Student: The target is a bacterial GIY-YIG nuclease family protein: MVPCSPSVRPVRLDCVHRCCDRVFQVSDKYYVYILRAIGDPDRTYMGLTTDVDRRIAEHNSGSQMHTKRYVPWELLTYVVFSEKRKATDFEKYLKSSSGRAFMKKRLL

The starting nanobody, numbered sequentially along its chain, is: QVQLQESGGGLEQPGGSLRLSCATSGVILSSWIMGWYRQAPGKQRELVATFLPNGDTNYADFVEGRFTISRDNAKNTVYLQMNGLRPEDTAVYYCHAFNQGGSPFHPEHYWGQGTQVTVSS

The two are predicted to dock like this:
């Protein structure tokens, strides 16, 4: 029997549960995404999230005041990172003059 | 199957009014984004108005308070009330339905066939 199976001892029950959880844990991913307004194709929006599907749905719901006016939005592209710092650094880069040039040439 | 059918276009005098209707089927009006777009000859299609899932509405700047988008969920119909019509409003008007769906890479877009609005000069 695998030692993680429940037993009469409470400590072994907790150990089994935590052992299984560790085996199946998945690290968060960090997405730098770019949206384009369907009604104004020159208008884009860039953001950072851990859940692209949820975040785009939030923008398209009308609940996000800074993007609400140009709903609906469609996803153009995203770049995914395993480390949050790399994602935030990339978002910052894309907002710089050289990053905007890169974005226009390679991502848009 | 999603279907959008526009009606209510026609010829009108400057300052006049028209009410456009978009009868829908296969659309979930409470969660989809509905909109009106227009296209004049030789020009690109442009957004006129949207009705958002949260019940809010947006209008292009050129509308200048003259048009009102609304919906009737019981009749599965979206409307565009057009007042203060100008010759510049002459175009084919299209109903648009947008559903984000379950994938950000495959949103669903549906367009009606359009209804002509002509405002005499």
């Amino acid at each position: 029997m695998v030692p993680c199976s429940p037993s009469v001892r409470p400590v072994r029950l907790d150990c089994v549960h935590r052992c299984c959880d560790r085996v199946f844990q998945v690290s968060d991913k960090y997405y730098v995404y770019i949206l384009r307004a369907i009604g104004d194709p020159d208008r884009t929006y860039m953001g950072l999230t851990t859940d692209v599907d949820r975040r785009i749905a939030e923008h398209n719901s009308g609940s996000q005041m800074h993007t609400k006016r140009y709903v609906p939005w469609e996803l153009l592209t995203y770049v995914v990172f395993s480390e949050k710092r790399k994602a935030t650094d990339f978002e910052k880069y894309l907002k710089s003059s050289s990053g905007r040039a890169f974005m226009k040439k390679r991502l848009l | 199957q999603v279907q959008l059918q526009e009606s209510g276009g026609g010829l009108e005098q400057p300052g006049g009014s028209l009410r456009l209707s978009c009868a829908t089927s296969g659309v979930i009006l409470s969660s989809w984004i509905m909109g009106w777009y227009r296209q004049a000859p030789g020009k690109q299609r442009e957004l006129v108005a949207t009705f958002l899932p949260n019940g809010d509405t947006n209008y292009a700047d050129f509308v200048e308070g003259r048009f009102t988008i609304s919906r009737d969920n019981a009749k599965n119909t979206v409307y565009l009330q057009m007042n203060g019509l100008r010759p510049e409003d002459t175009a084919v008007y299209y109903c648009h339905a947008f559903n984000q769906g379950g994938s950000p890479f495959h949103p669903e877009h549906y367009w009606g066939q359009g209804t002509q609005v002509t405002v005499s000069s």

Tutor: All structures and binding effects here are inferred by computation, not observed.

Student: If we swap in Phe98→Glu in the binder's CDR3, does it hold the target any differently?

Tutor: Yes, it is predicted to lose hold badly. Phe98 rests against target Ile38 and Pro72, whereas the glutamate variant has no reliable bound arrangement. A charge is probably a poor substitute for a ring against these nonpolar residues.

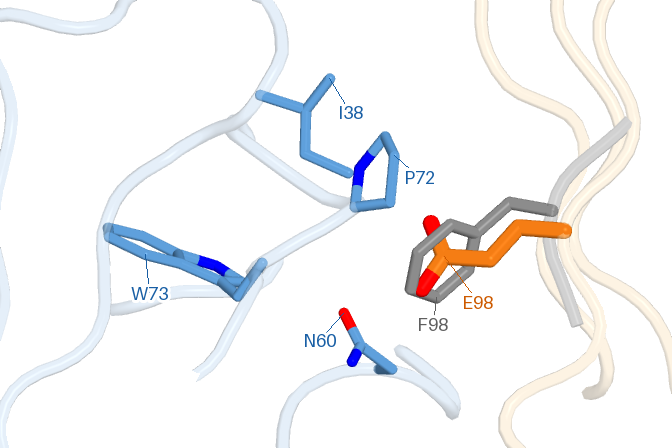
Binder Phe98→Glu near target Ile38, Asn60, Pro72 and Trp73, with the old side chain gray, the new one orange and target residues blue. Here and below, any dashes link polar atoms that lie close in one sampled model; the text follows the consensus of the predictions, so the two can differ.

Student: Is Ile33→Val in CDR1 an upgrade?

Tutor: Yes, a predicted upgrade, and it becomes the working design. Valine keeps isoleucine's contacts with target Val71 and Pro72 but gives up Asn60. Meanwhile, binder Leu52 trades target Lys68 for Gly62, and binder Asn54 settles against target Ser61. The smaller side chain may let CDR2 sit more comfortably.

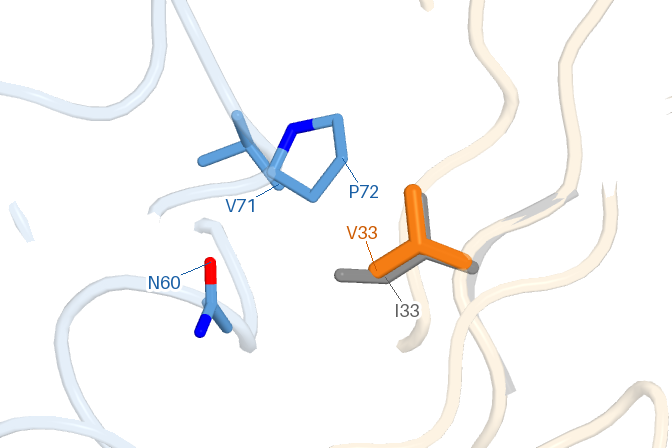
Ile33→Val beside target Asn60, Val71 and Pro72.

Student: Do Asn54→Gly and Asn58→Thr in CDR2 reduce binding?

Tutor: No, predicted binding holds, and the working design stays. Gly54 loses asparagine's hydrogen bonds to target Ser61 and Gly62. Thr58 lies against target Lys68 and Arg69 without the old bonds to their backbone. A new bond from binder Thr50 to the backbone of target Val71 may compensate.

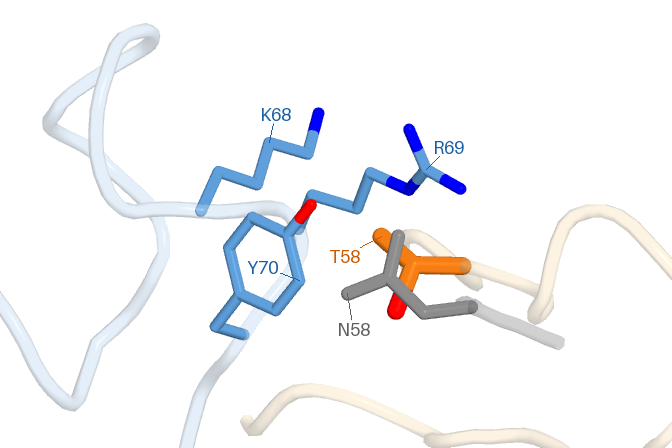
Asn58→Thr with target Lys68, Arg69 and Tyr70.

Student: With Tyr59→Lys in CDR2, does the grip change?

Tutor: Not really; the prediction is much as before, so we keep tyrosine. Its backbone hydrogen bond to target Arg69 disappears, and lysine finds no lasting partner. That bond seems dispensable.

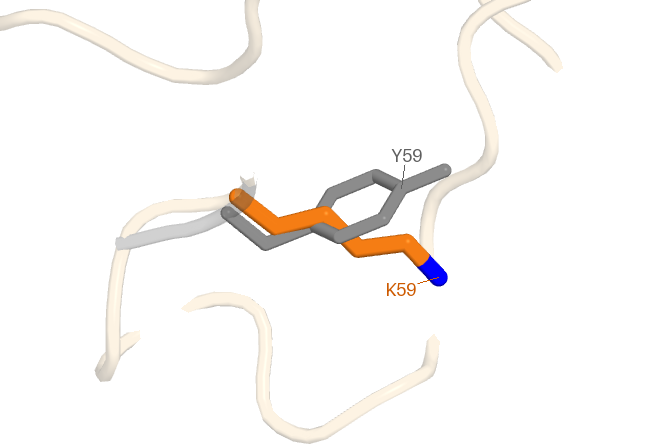
Tyr59→Lys, with no target residue near enough to draw.

Student: Are Phe98→Trp and Pro104→Tyr in CDR3 an upgrade?

Tutor: No, a predicted downgrade, so both are dropped. Trp98 adds target Asn60 to its neighbors. Pro104 touches target Asp53 and Leu75; tyrosine also reaches Val52 and Ile56 and hydrogen-bonds to Tyr78. But binder Gln100 loses its bond to target Asn60. The extra bulk may displace the loop, though this round can't single out either swap.

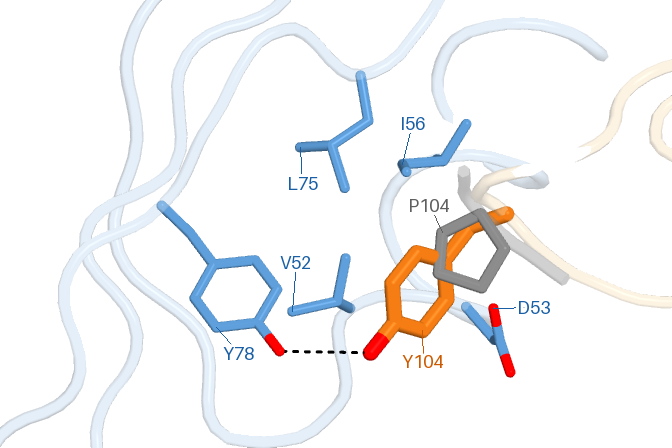
Pro104→Tyr among target Val52, Asp53, Ile56, Leu75 and Tyr78.

Student: Does Tyr59→Phe reduce binding?

Tutor: No, computed binding holds, and tyrosine stays. The backbone bond to target Arg69 survives, as it needs no side-chain hydroxyl.

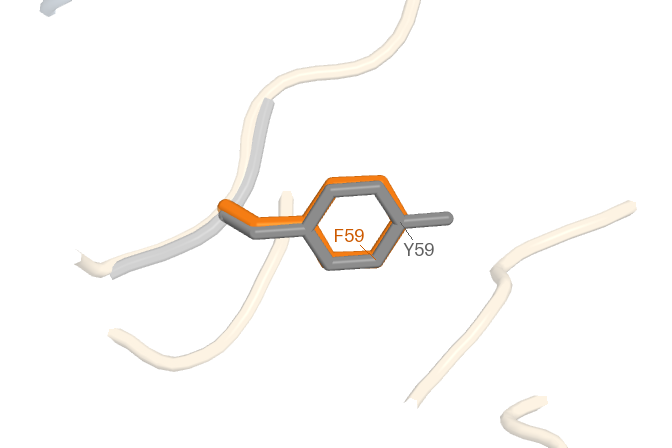
Tyr59→Phe, with no target residue within drawing range.

Student: If we swap in Asn58→Lys and, in CDR3, Gln100→Lys, does the binder hold on differently?

Tutor: Yes, its predicted hold is far weaker, and we discard the pair. Asn58 bonds to the backbone of target Lys68 and Arg69, while Gln100 touches target Ile56 and bonds to Asn60. With the lysines, no dependable complex emerges. Lys58 may be repelled by its positive neighbors, but either swap could be responsible.

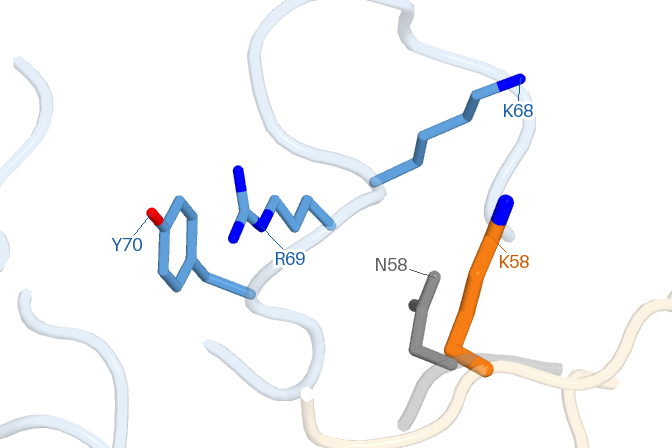
Asn58→Lys near target Lys68, Arg69 and Tyr70.

Student: Are Gly102→Arg and Ser103→His in CDR3 an upgrade?

Tutor: Yes, the predictions favor them, and both join the working design. Position 102 only grazes target Asp53 before and after, and 103 has no stable partner either way. Binder Phe105 gains target Leu76, while Gln100 and Pro104 lose contacts. The contacts don't explain the gain; an altered loop shape is one possibility.

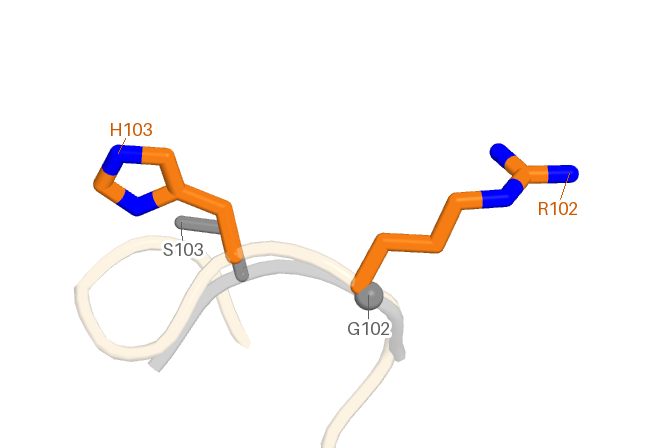
Gly102→Arg and Ser103→His, with no target residue close enough to show.

Student: Do Pro104→Ala and Asn in place of His109, both in CDR3, reduce binding?

Tutor: No, Pro104→Ala and His109→Asn together increase predicted binding, and we carry them forward. Proline by now only skims the target; alanine nestles against target Val52, Asp53 and Ile56, with a backbone hydrogen bond to Asp53. Unlike proline, it has a backbone NH to donate, which may help. Asn109 loosens histidine's contact with target Ile38, while binder Gln100 regains its bond to target Asn60. The credit belongs to the pair.

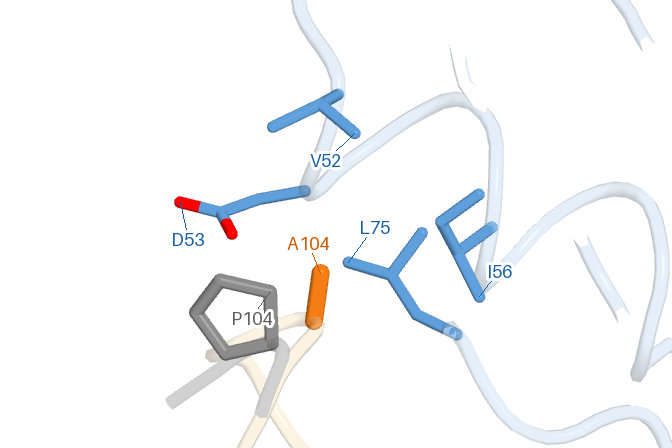
Pro104→Ala beside target Val52, Asp53, Ile56 and Leu75.

Student: With Asn58→Ser and Arg102→Lys, does the hold change?

Tutor: Not really, according to the predictions, so neither is kept. Ser58 retains the bond to target Arg69's backbone but loses the one to Lys68. Binder Lys102, like arginine, is positive and only brushes target Asp53.

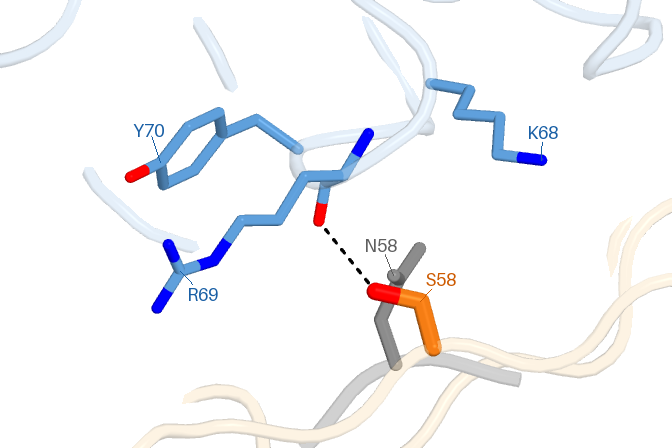
Asn58→Ser with target Lys68, Arg69 and Tyr70.

Student: Are His106→Ser and Asn109→Ser in CDR3 an upgrade?

Tutor: No, more of a predicted sidegrade, and we leave them out. Position 106 has no regular partner with either residue, and Ser109 loses a faint contact with target Ile38, which binder His96 now touches. Neither side chain seems to contribute much directly.

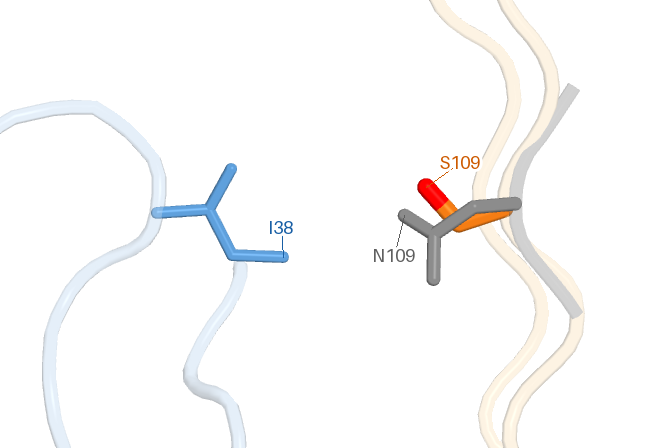
Asn109→Ser near target Ile38.

Student: Do Asp56→Trp in CDR2 and Ala104→Asn reduce binding?

Tutor: Yes, predicted binding falls sharply, so the working design stands. Trp56 leans on target Lys68 in place of a salt bridge. Asn104 still bonds to target Asp53 and reaches Leu75, but loses alanine's backbone bond and its fit against Val52 and Ile56. Either larger residue could be disrupting the fit.

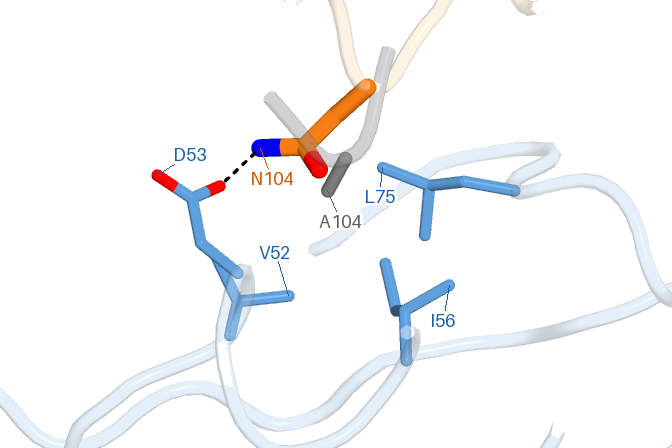
Ala104→Asn among target Val52, Asp53, Ile56 and Leu75.

Student: If we swap in Phe98→Trp alone, is the grip any different?

Tutor: Yes, it weakens in the model, so phenylalanine stays. Tryptophan keeps target Ile38 and Pro72 and reaches Trp73 and Glu74, but leaves Asn60; binder Ala104 also loses target Val52. The larger ring probably nudges CDR3 out of place, which could also contribute to the earlier loss alongside Tyr104.

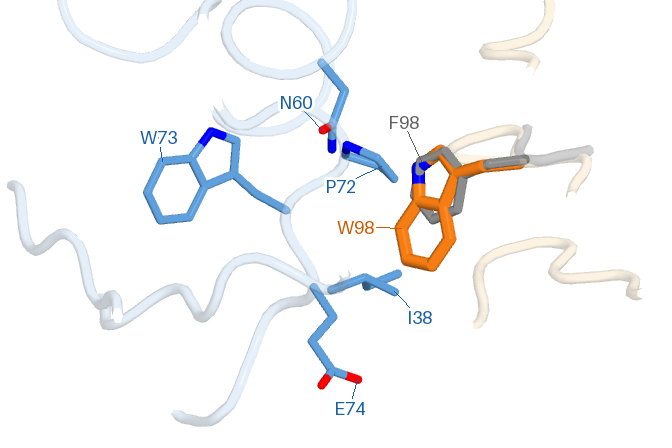
Phe98→Trp with target Ile38, Asn60, Pro72, Trp73 and Glu74.

Student: Is Asp56→Val an upgrade?

Tutor: No, a computed sidegrade, and we keep aspartate. Valine gives up the salt bridge to target Lys68 and gains nothing lasting. Losing that bridge therefore seems unlikely to explain the drop with Trp56 and Asn104.

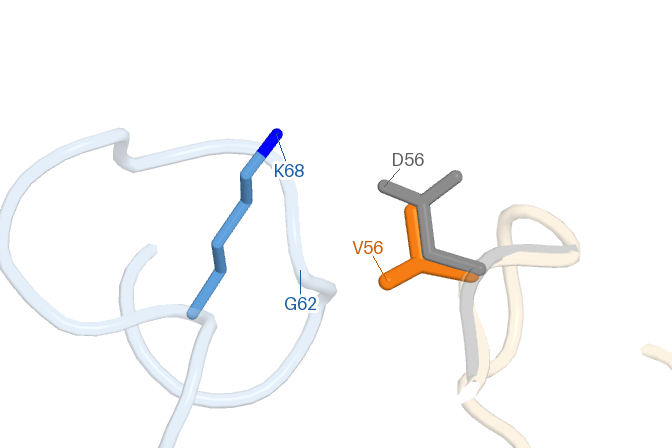
Asp56→Val near target Gly62 and Lys68.

Student: Do Gln100→Pro and His103→Met reduce binding?

Tutor: Yes, they are expected to, and neither is adopted. Pro100 touches target Asn60 but loses glutamine's hydrogen bond there and its contacts with Ile56 and Ala57. Position 103 stays marginal, while binder Phe105 slips off target Leu76 and Thr77. Proline may distort the loop, though it isn't tested alone.

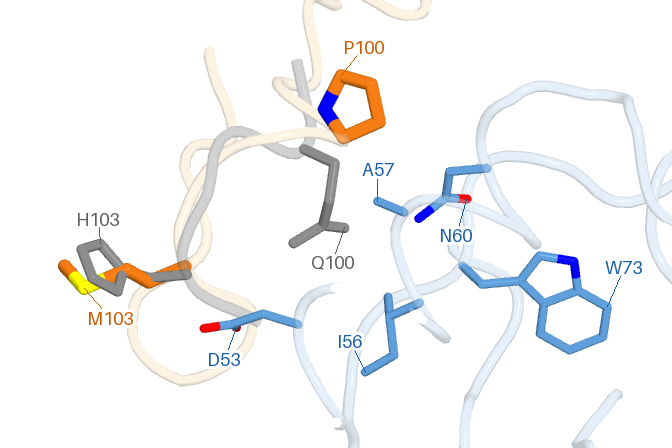
Gln100→Pro and His103→Met with target Asp53, Ile56, Ala57, Asn60 and Trp73.

Student: With Asn54→Ser and Gln100→Trp, does the binder hold on differently?

Tutor: Yes, it is predicted to lose hold, so we pass on both. Ser54 trades a bond to target Gly62 for a backbone bond with Ser61. Trp100 lies against target Ala57, Asn60 and Ser61, losing Ile56 and the Asn60 hydrogen bond. Since glycine at 54 was tolerated in another pair, tryptophan is the likelier cause, though that is unproven.

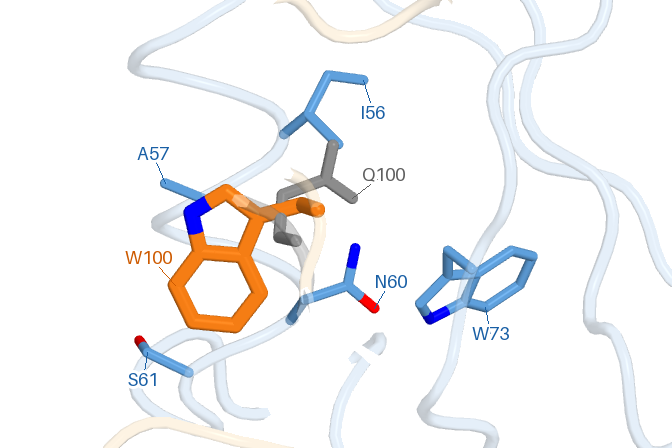
Gln100→Trp beside target Ile56, Ala57, Asn60, Ser61 and Trp73.

Student: Are Phe98→Leu and Gln100→Glu an upgrade?

Tutor: No, a large predicted downgrade, and both are set aside. Leu98 loses target Ile38 and only skirts Asn60, Pro72 and Trp73. Glu100 keeps all of glutamine's contacts. That points toward the missing ring, although the added negative charge could also matter.

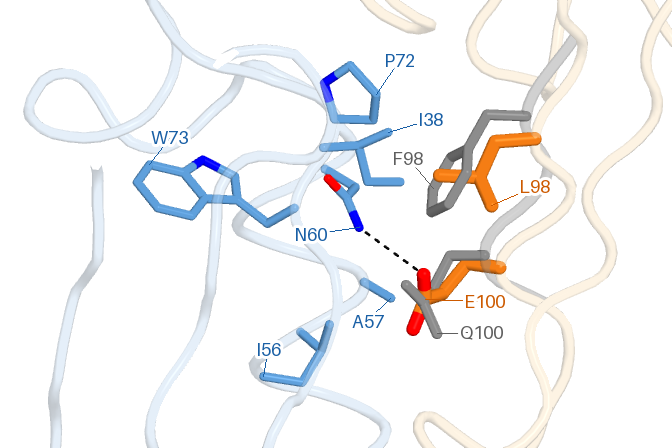
Phe98→Leu and Gln100→Glu with target Ile38, Ile56, Ala57, Asn60, Pro72 and Trp73.

Student: Which design comes out best overall?

Tutor: The one carrying Ile33→Val, Gly102→Arg, Ser103→His, Pro104→Ala and His109→Asn. It is predicted to bind far better than the start, with a confidently modelled interface: QVQLQESGGGLEQPGGSLRLSCATSGVILSSWVMGWYRQAPGKQRELVATFLPNGDTNYADFVEGRFTISRDNAKNTVYLQMNGLRPEDTAVYYCHAFNQGRHAFHPENYWGQGTQVTVSS

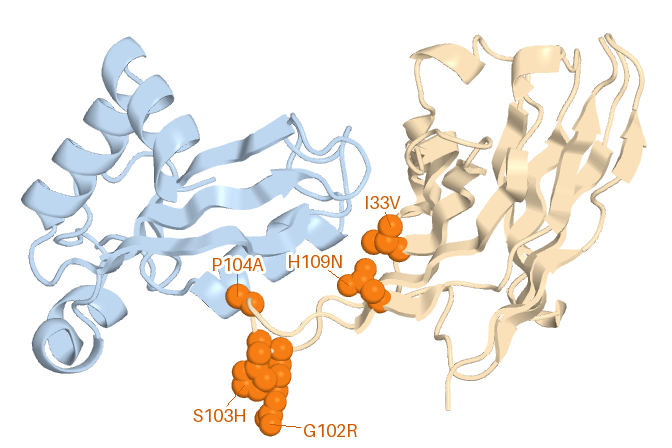
The final complex, with the target pale blue, the binder pale orange and side chains that differ from the start as orange spheres.

Student: So what does this target want from a binder?

Tutor: The predictions favor a closely fitted CDR3. Binder position 98 suits phenylalanine, against target Ile38, Asn60 and Pro72. Position 100 suits glutamine, lying along the helix at target Ile56 and Ala57 and bonding to Asn60, although its replacements all came in pairs. Position 104 appears to suit a small residue whose backbone can bond to target Asp53. Binder Phe105, never varied, covers the target strand from Leu75 to Tyr78.

Outside CDR3, valine is favored over isoleucine at 33, against target Val71 and Pro72. CDR2 supplies polar contacts to target Gly62, Lys68 and Arg69, but tolerates several modest swaps.

The predictions argue against glutamate or tryptophan at 98 and, less certainly, leucine there, bulk at 56, 100 or 104, proline at 100, and lysines at 58 and 100 together. Touching more of the target does not by itself improve predicted binding.